# Fitting a nanobody to a TNase-like domain

How does a protein grip a surface where greasy side chains sit among charged ones? Covering hydrocarbon is usually favorable, but taking water away from a charge or an exposed backbone has a cost unless a partner replaces it. Our target, a TNase-like domain-containing protein from Bacillales, presents this mixture across its strands and loops.

The target sequence: MDEALVIPIGQVPVTFVDTVDGDTIKVRVKGKIETVRYLLIDTPESKKPDMCIQPYAMAAYLRNDELVKSGILTIELEQENTKDSYGRLLAYVYVDGKSVQETLLKEGFARVGYIMKPPYRYLDLYRDDESLARREKLNIWSRPNFVTKWGFSWCVS

Our starting nanobody: EVQLVESGGGVVQPGGSLRLSCAASGFTISDDYMYWYRQAAGIERELIASISPDGSTSYVDSVKGRFTISRDNSENTMYLQMNSLRAEDTGLYYCALLQDVSSIALLFSPGAFYWGQGTLVTVSS

Co-folded model of the target and the binder:
């Protein structure tokens, strides 16, 4: 009972289309394709031509892809600023009622970031999740100085 | 005008079965995703099952293997076959359709769905 996750009406069901990277997917809603940029998290970048791939970029991508394909995909929006300047939908993302953002943070594939206009409902919760992964030195946290205040180091090679 | 009317609720004993119906009008039921939600007393409505335009179905873990969603396109009606019913399944059952909106931002406001009035399922000995 308290172990069962629920999908409340505040989470809008969407159809998975494609995974772009560790913090971005494409979905279909009412026949329209939207690019969803995950609120409050940032994952290493894998798609820069002519430059080295940031460590863990592929791992974050693959984990995100696995999660969003594993069940019923739903999203939750903030009241304001529902799209960024690139036209991407800004959302909290869930599978079977379980937060994808929290999972990626707890597993050390994402940092808390991409914060634009507070307040956000889950910022304190996500910082706690991030702290767990940081304490355990999981994945992105296993490499000294890789995670910075403003993002990720480009390369460590 | 989109209208959804649920029926088929009732009182059953644990382990029993019920079949719920959702009669739809104002749209073609196979043109979009359709959903079943339920609401127990004191709890917010929760999604339990969905069916896609091509007939693919999805279920939350708490009903998987016990509930089956289906539809009859000639009658424009969606069904929920509920087997092996448990006390925890007691509640109001609603069918739902996401509204056709010009902006996805409108989908998180109250009324993102068309709802029926609900049909009550009571599982008690």
């Amino acid at each position: 009972m308290d172990e069962a996750l629920v999908i409340p009406i505040g989470q809008v069901p969407v159809t998975f289309v494609d995974t772009v990277d560790g913090d971005t997917i494409k979905v279909r809603v009412k026949g329209k394709i939207e690019t969803v940029r995950y609120l409050l998290i940032d994952t290493p970048e894998s798609k820069k031509p002519d430059m080295c791939i940031q460590p863990y970029a592929m791992a974050a991508y693959l984990r995100n892809d696995e999660l969003v394909k594993s069940g019923i995909l739903t999203i939750e929006l903030e009241q304001e600023n529902t799209k960024d300047s690139y036209g991407r939908l800004l959302a909290y993302v869930y599978v079977d009622g379980k937060s994808v953002q929290e999972t990626l943070l707890k597993e050390g594939f994402a940092r808390v970031g991409y914060i634009m206009k507070p307040p956000y409902r889950y910022l304190d919760l996500y910082r706690d999740d991030e702290s767990l992964a940081r304490r355990e030195k999981l994945n992105i946290w296993s490499r000294p100085n890789f995670v910075t205040k403003w993002g990720f180091s480009w390369c460590v090679s | 005008e989109v209208q959804l009317v649920e029926s088929g609720g009732g009182v059953v004993q644990p382990g029993g079965s019920l079949r719920l119906s959702c009669a739809a009008s104002g749209f073609t039921i196979s043109d979009d995703y359709m959903y079943w939600y339920r609401q127990a007393a004191g709890i917010e409505r929760e999604l339990i099952a969905s069916i896609s335009p091509d007939g693919s179905t999805s279920y939350v873990d708490s009903v998987k293997g016990r509930f089956t969603i289906s539809r009859d396109n000639s009658e424009n009606t969606m069904y929920l076959q509920m087997n092996s019913l448990r006390a925890e399944d007691t509640g109001l059952y609603y069918c739902a359709l996401l509204q056709d909106v010009s902006s996805i931002a409108l989908l998180f406001s109250p009324g993102a769905f068309y709802w029926g009035q609900g049909t009550l399922v009571t599982v008690s000995s």

Numbering runs sequentially along each chain, without an antibody scheme. Every structure and outcome here is a computed prediction, plausible but untested by experiment.

At the start, the binder's framework meets the target loop around Ile7 and Ile9, while its three variable loops, CDR1 to CDR3, contact the rest of the site. Each round alters the current lead, our best binder so far, and only improvements carry forward.

## Round 1: Asp32Ser + Ala105Arg

Engineered into the starting design, Asp32Ser + Ala105Arg is predicted to loosen binding sharply. In CDR1, Asp32 forms a salt bridge with target Lys30, and in CDR3, Ala105 rests on target Thr82. The variant has no reliable pose, and either lost charge or added bulk could be responsible.

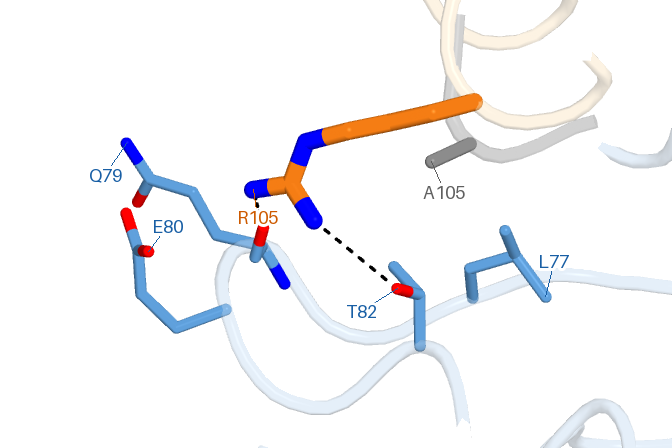
Ala105Arg near target Leu77 and Thr82, with the old side chain gray, the new one orange and target residues blue. The close-ups each come from a single predicted structure, whose polar contacts are dashed; only those that persist from model to model count as bonds in the text.

## Round 2: Asp32Leu + Tyr33Gln

If we introduce Asp32Leu + Tyr33Gln, the predicted verdict is severe impairment. Leucine cannot keep the salt bridge, and glutamine may miss tyrosine's hydrogen bond to target Thr15. We get no dependable structure and cannot apportion the blame.

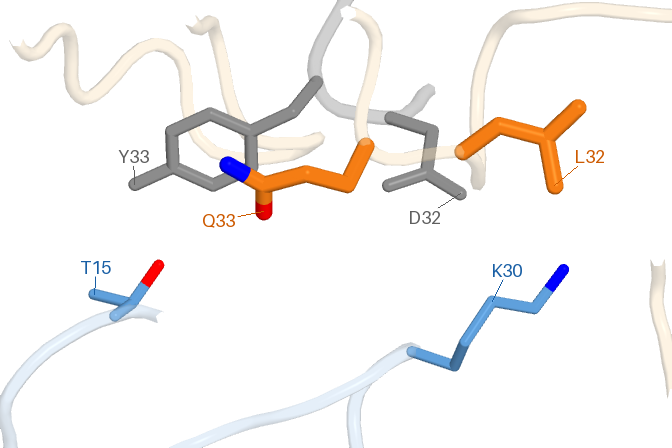
Asp32Leu and Tyr33Gln with target Thr15 and Lys30.

## Round 3: Leu98Gly

Introduced into this binder, Leu98Gly is a large setback for modelled binding. Leu98, in CDR3, lies against target Val12 and makes a backbone hydrogen bond to target Lys30. Glycine leaves the pose uncertain, perhaps by removing packing and slackening the loop.

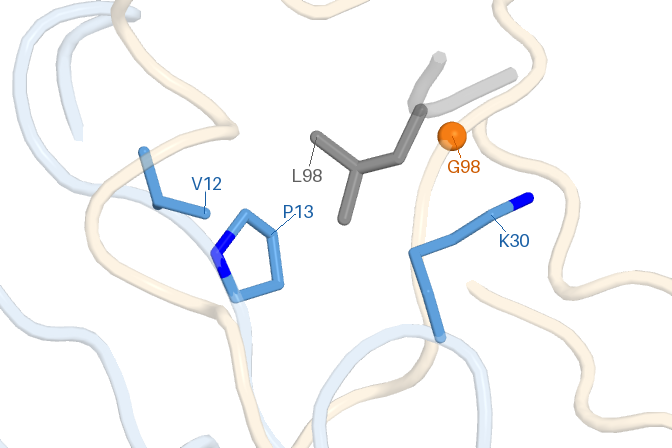
Leu98Gly, laid onto the earlier pose, beside target Val12, Pro13 and Lys30.

## Round 4: Leu98Trp + Phe108Tyr

Built into the current lead, Leu98Trp + Phe108Tyr greatly weakens predicted binding. The original side chains meet target Val12 and Leu77, respectively. No convincing complex emerges, possibly because tryptophan crowds its neighbors or tyrosine buries a hydroxyl.

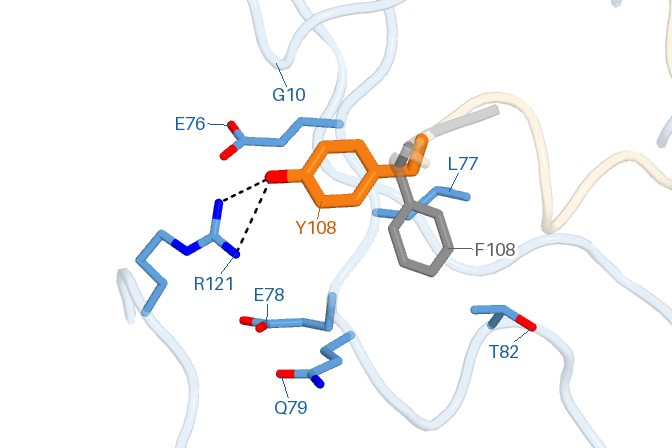
Phe108Tyr near target Glu76, Leu77 and Thr82.

## Round 5: Ile104Arg

With Ile104Arg, the computed verdict is much weaker binding. Ile104, in CDR3, nestles against target Val29, Glu34 and Leu89. Arginine trades all three for target Thr82, which binder Ala105 loses. Even with a glutamate present, this patch seems to prefer hydrocarbon.

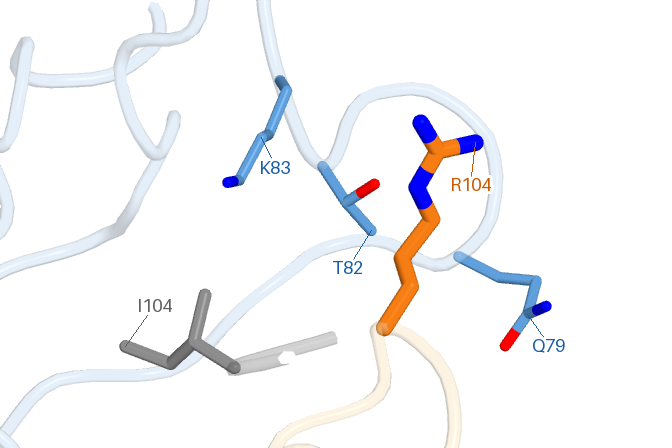
Ile104Arg near target Gln79, Thr82 and Lys83, with the old binder laid onto the new pose.

## Round 6: Asp32Asn + Ser58His

In this binder, Asp32Asn + Ser58His is a major predicted setback. Asparagine removes the charge facing target Lys30, while histidine adds a ring where CDR2 touches target Ile72. Either could matter, and the new contacts are unresolved.

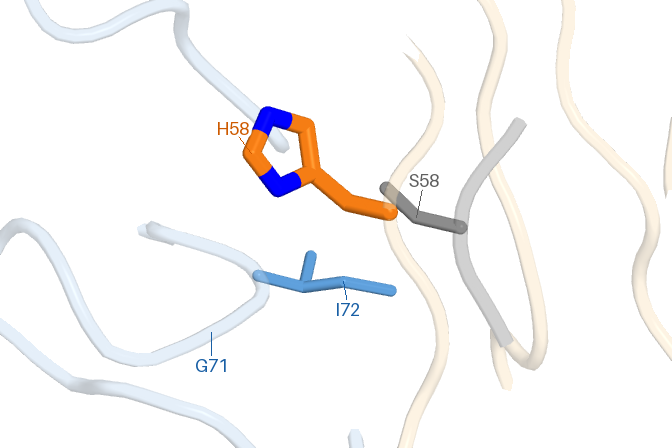
Ser58His beside target Gly71 and Ile72.

## Round 7: Ile104Trp

Engineered into the current lead, Ile104Trp is expected to loosen binding greatly. Tryptophan keeps isoleucine's three partners and adds target Lys83. Elsewhere, however, contacts disappear, including the backbone hydrogen bond between binder Arg45 and target Ile9. The larger ring may shift the whole binder.

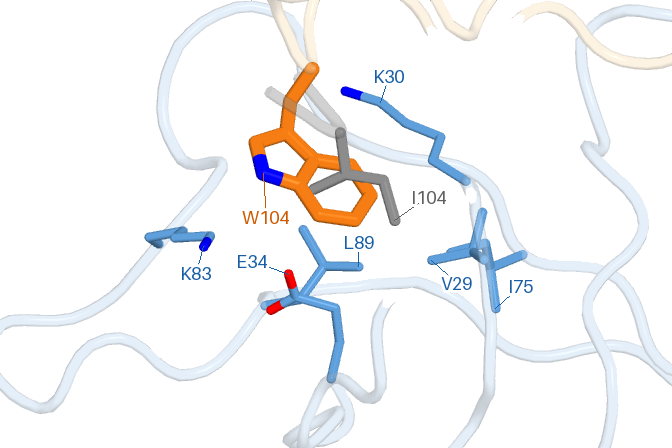
Ile104Trp among target Val29, Glu34, Lys83 and Leu89.

## Round 8: Ser58Lys + Gln99Gly

If we introduce Ser58Lys + Gln99Gly, the predicted verdict is essentially no change. Lysine, like serine, leans on target Ile72, and position 99 in CDR3 only grazes target Lys30 either way. Gains and losses elsewhere may cancel, and the current lead stays.

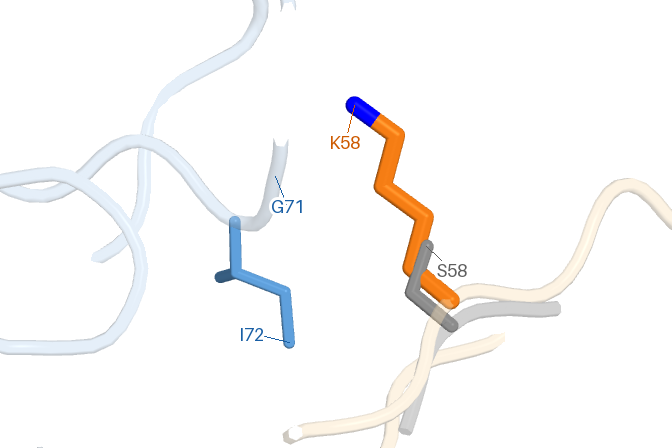
Ser58Lys beside target Gly71 and Ile72.

## Round 9: Phe113Tyr

Introduced into this binder, Phe113Tyr is an improvement for predicted binding, and we keep it. The CDR3 phenylalanine only skims target Ile9 and Pro13, whereas tyrosine settles against Ile9. That may help, but binder Arg45 loses its backbone bond here too, so contacts explain the gain incompletely.

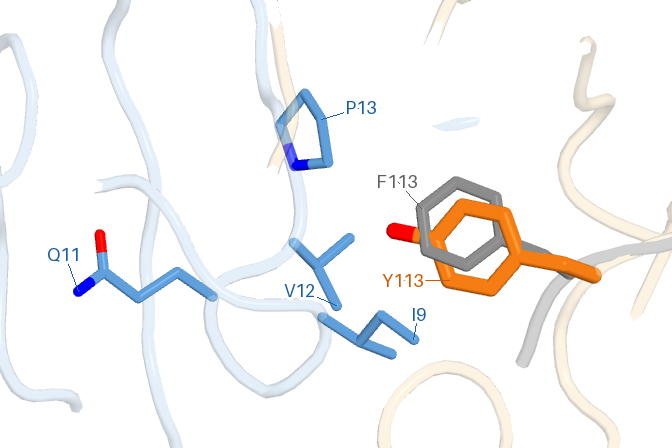
Phe113Tyr with target Ile9, Val12 and Pro13.

## Round 10: Tyr35Arg + Ala105Val

Added to the current lead, Tyr35Arg + Ala105Val tightens modelled binding, and both carry forward. In CDR1, arginine preserves tyrosine's contact with target Pro13. Alanine by now just brushes target Leu77, while the larger, branched valine reaches both Leu77 and Thr82. Binder Arg45 also regains its backbone bond. Better hydrophobic packing is plausible, but neither substitution can take sole credit.

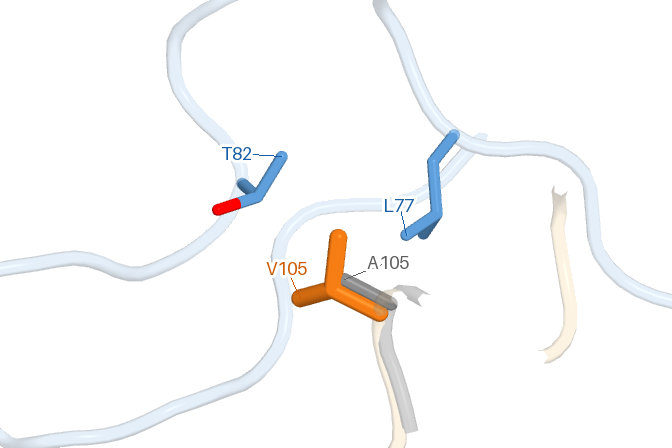
Ala105Val with target Leu77 and Thr82.

## Round 11: Tyr113Leu

With Tyr113Leu, the computed verdict is severe impairment. In the current lead, tyrosine only lightly touches target Ile9, Val12 and Pro13, yet leucine yields no trustworthy pose. Those contacts hardly explain it, although the ring might support CDR3's shape.

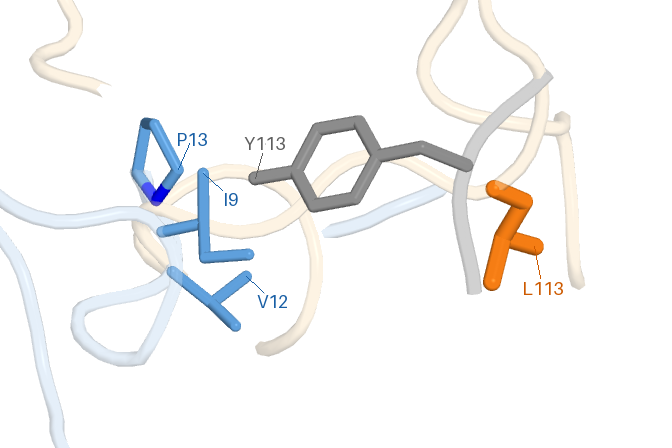
Tyr113Leu, laid onto the earlier pose, near target Ile9, Val12 and Pro13.

## Round 12: Phe108Gly

In this binder, Phe108Gly is a large predicted setback. The CDR3 ring spans target Val12, Ile75, Glu76 and Leu77. Glycine gives no settled complex, probably because it leaves this mostly nonpolar patch uncovered.

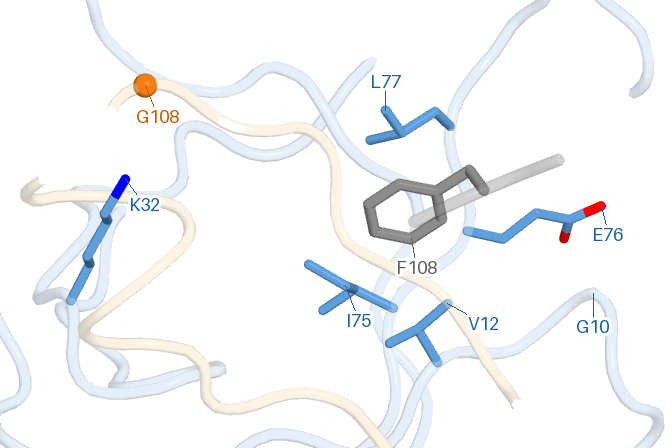
Phe108Gly, laid onto the earlier pose, among target Val12, Ile75, Glu76 and Leu77.

## Round 13: Asp32Asn

Built into the current lead, Asp32Asn sharply loosens predicted binding. Asparagine is about aspartate's size but cannot form its salt bridge with target Lys30, and the pose becomes unreliable. That points to the charge itself.

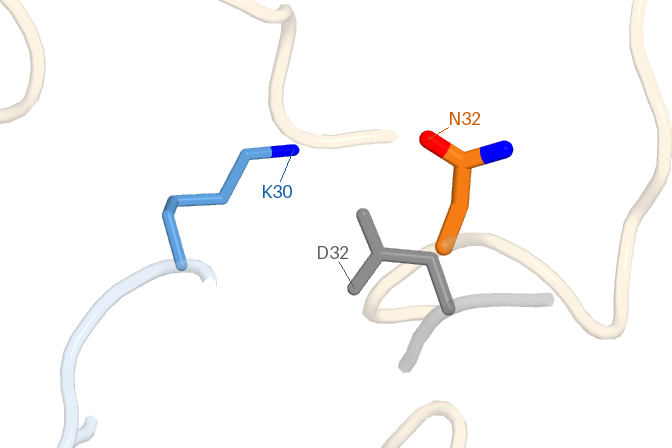
Asp32Asn beside target Lys30.

## Round 14: Asp100Gln

If we introduce Asp100Gln, the expected verdict is much weaker binding. In the current lead, Asp100 in CDR3 makes a second salt bridge to target Lys30. Neutral glutamine scarcely contacts that lysine, suggesting that an amide cannot replace the carboxylate.

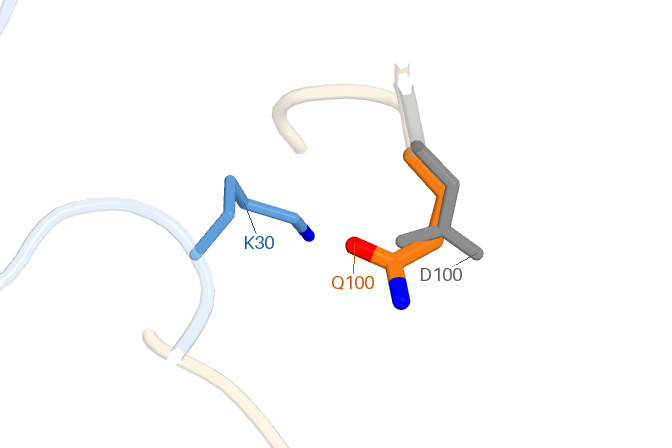
Asp100Gln beside target Lys30.

## Round 15: Asp100Arg

Introduced into this binder, Asp100Arg is a major setback for modelled binding. A positive charge replaces the salt-bridge partner of target Lys30, and no clear pose results. Repulsion may compound the lost attraction.

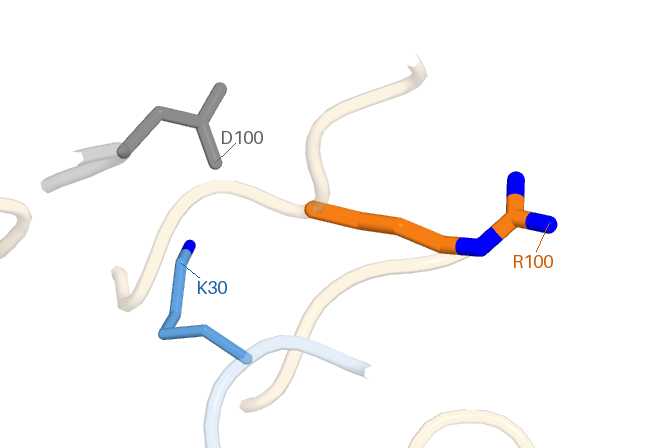
Asp100Arg, laid onto the earlier pose, beside target Lys30.

## Round 16: Ile104Gly

Engineered into the current lead, Ile104Gly greatly weakens predicted binding. Glycine offers no side chain to target Val29, Glu34 and Leu89, and the binder's placement becomes doubtful. Together with arginine and tryptophan, it suggests that both size and nonpolar character matter here.

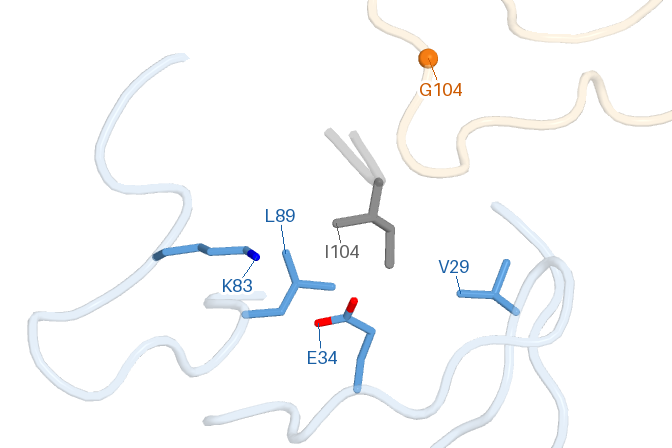
Ile104Gly, laid onto the earlier pose, near target Val29, Glu34 and Leu89.

## Round 17: Tyr33Phe + Arg35Gly

With Tyr33Phe + Arg35Gly, the predicted verdict is severe impairment. CDR1 gives up the hydroxyl that presumably bonds to target Thr15, along with the side chain lying on target Pro13. No credible complex remains, and either loss could be responsible.

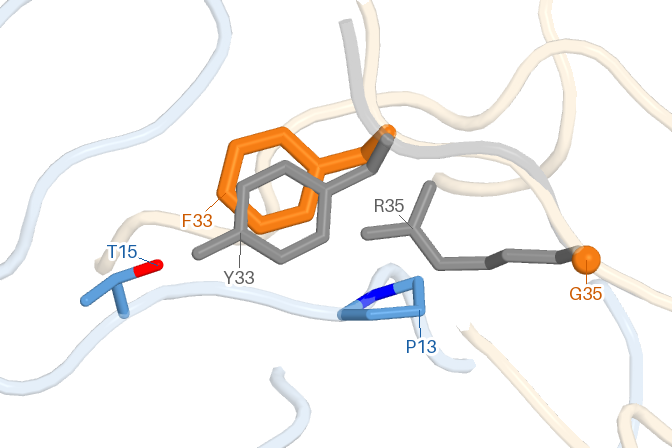
Tyr33Phe and Arg35Gly, laid onto the earlier pose, with target Pro13 and Thr15.

## Round 18: Arg35Tyr + Ile104Gly

In this binder, Arg35Tyr + Ile104Gly is a large computed setback. Tyrosine returns to the position facing target Pro13, the side chain covering target Val29, Glu34 and Leu89 goes, and the pose is unresolved. Ile104Gly is already damaging alone, so we learn little about position 35.

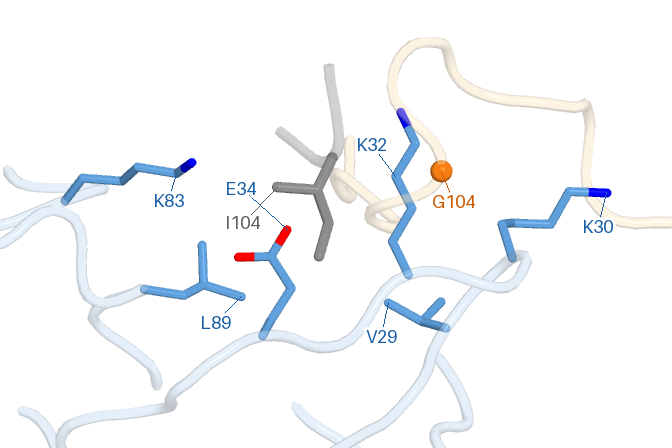
Ile104Gly, laid onto the earlier pose, among target Val29, Lys30, Glu34 and Leu89.

## What this target wants

The best design carries Tyr35Arg + Ala105Val + Phe113Tyr. Its interface is confidently modelled, and it is predicted to bind far better than the start.

Its sequence: EVQLVESGGGVVQPGGSLRLSCAASGFTISDDYMRWYRQAAGIERELIASISPDGSTSYVDSVKGRFTISRDNSENTMYLQMNSLRAEDTGLYYCALLQDVSSIVLLFSPGAYYWGQGTLVTVSS

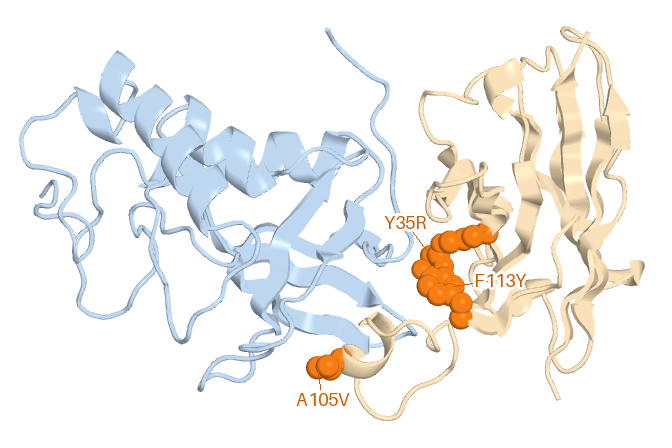
The final complex, with the target pale blue, the binder pale orange and side chains that differ from the start as orange spheres.

The predictions favor negative charges at binder positions 32 and 100, both paired with target Lys30. In CDR3, they favor a medium-sized hydrophobe at 104 against target Val29 and Leu89, phenylalanine at 108 over target Val12 and Leu77, leucine at 98 and tyrosine at 113. Binder Arg35 and Val105 are supported only as a pair, and Tyr33 looks worth keeping, though it never changes alone. The framework's backbone bonds to target Ile7 and Ile9 complete the interface, while a possible repulsion between binder Asp61 and target Asp96 remains untested.

The predictions argue against neutralizing either partner of the lysine, putting arginine or tryptophan at 104, giving up the ring at 113, or trimming positions 98, 104 or 108 to glycine.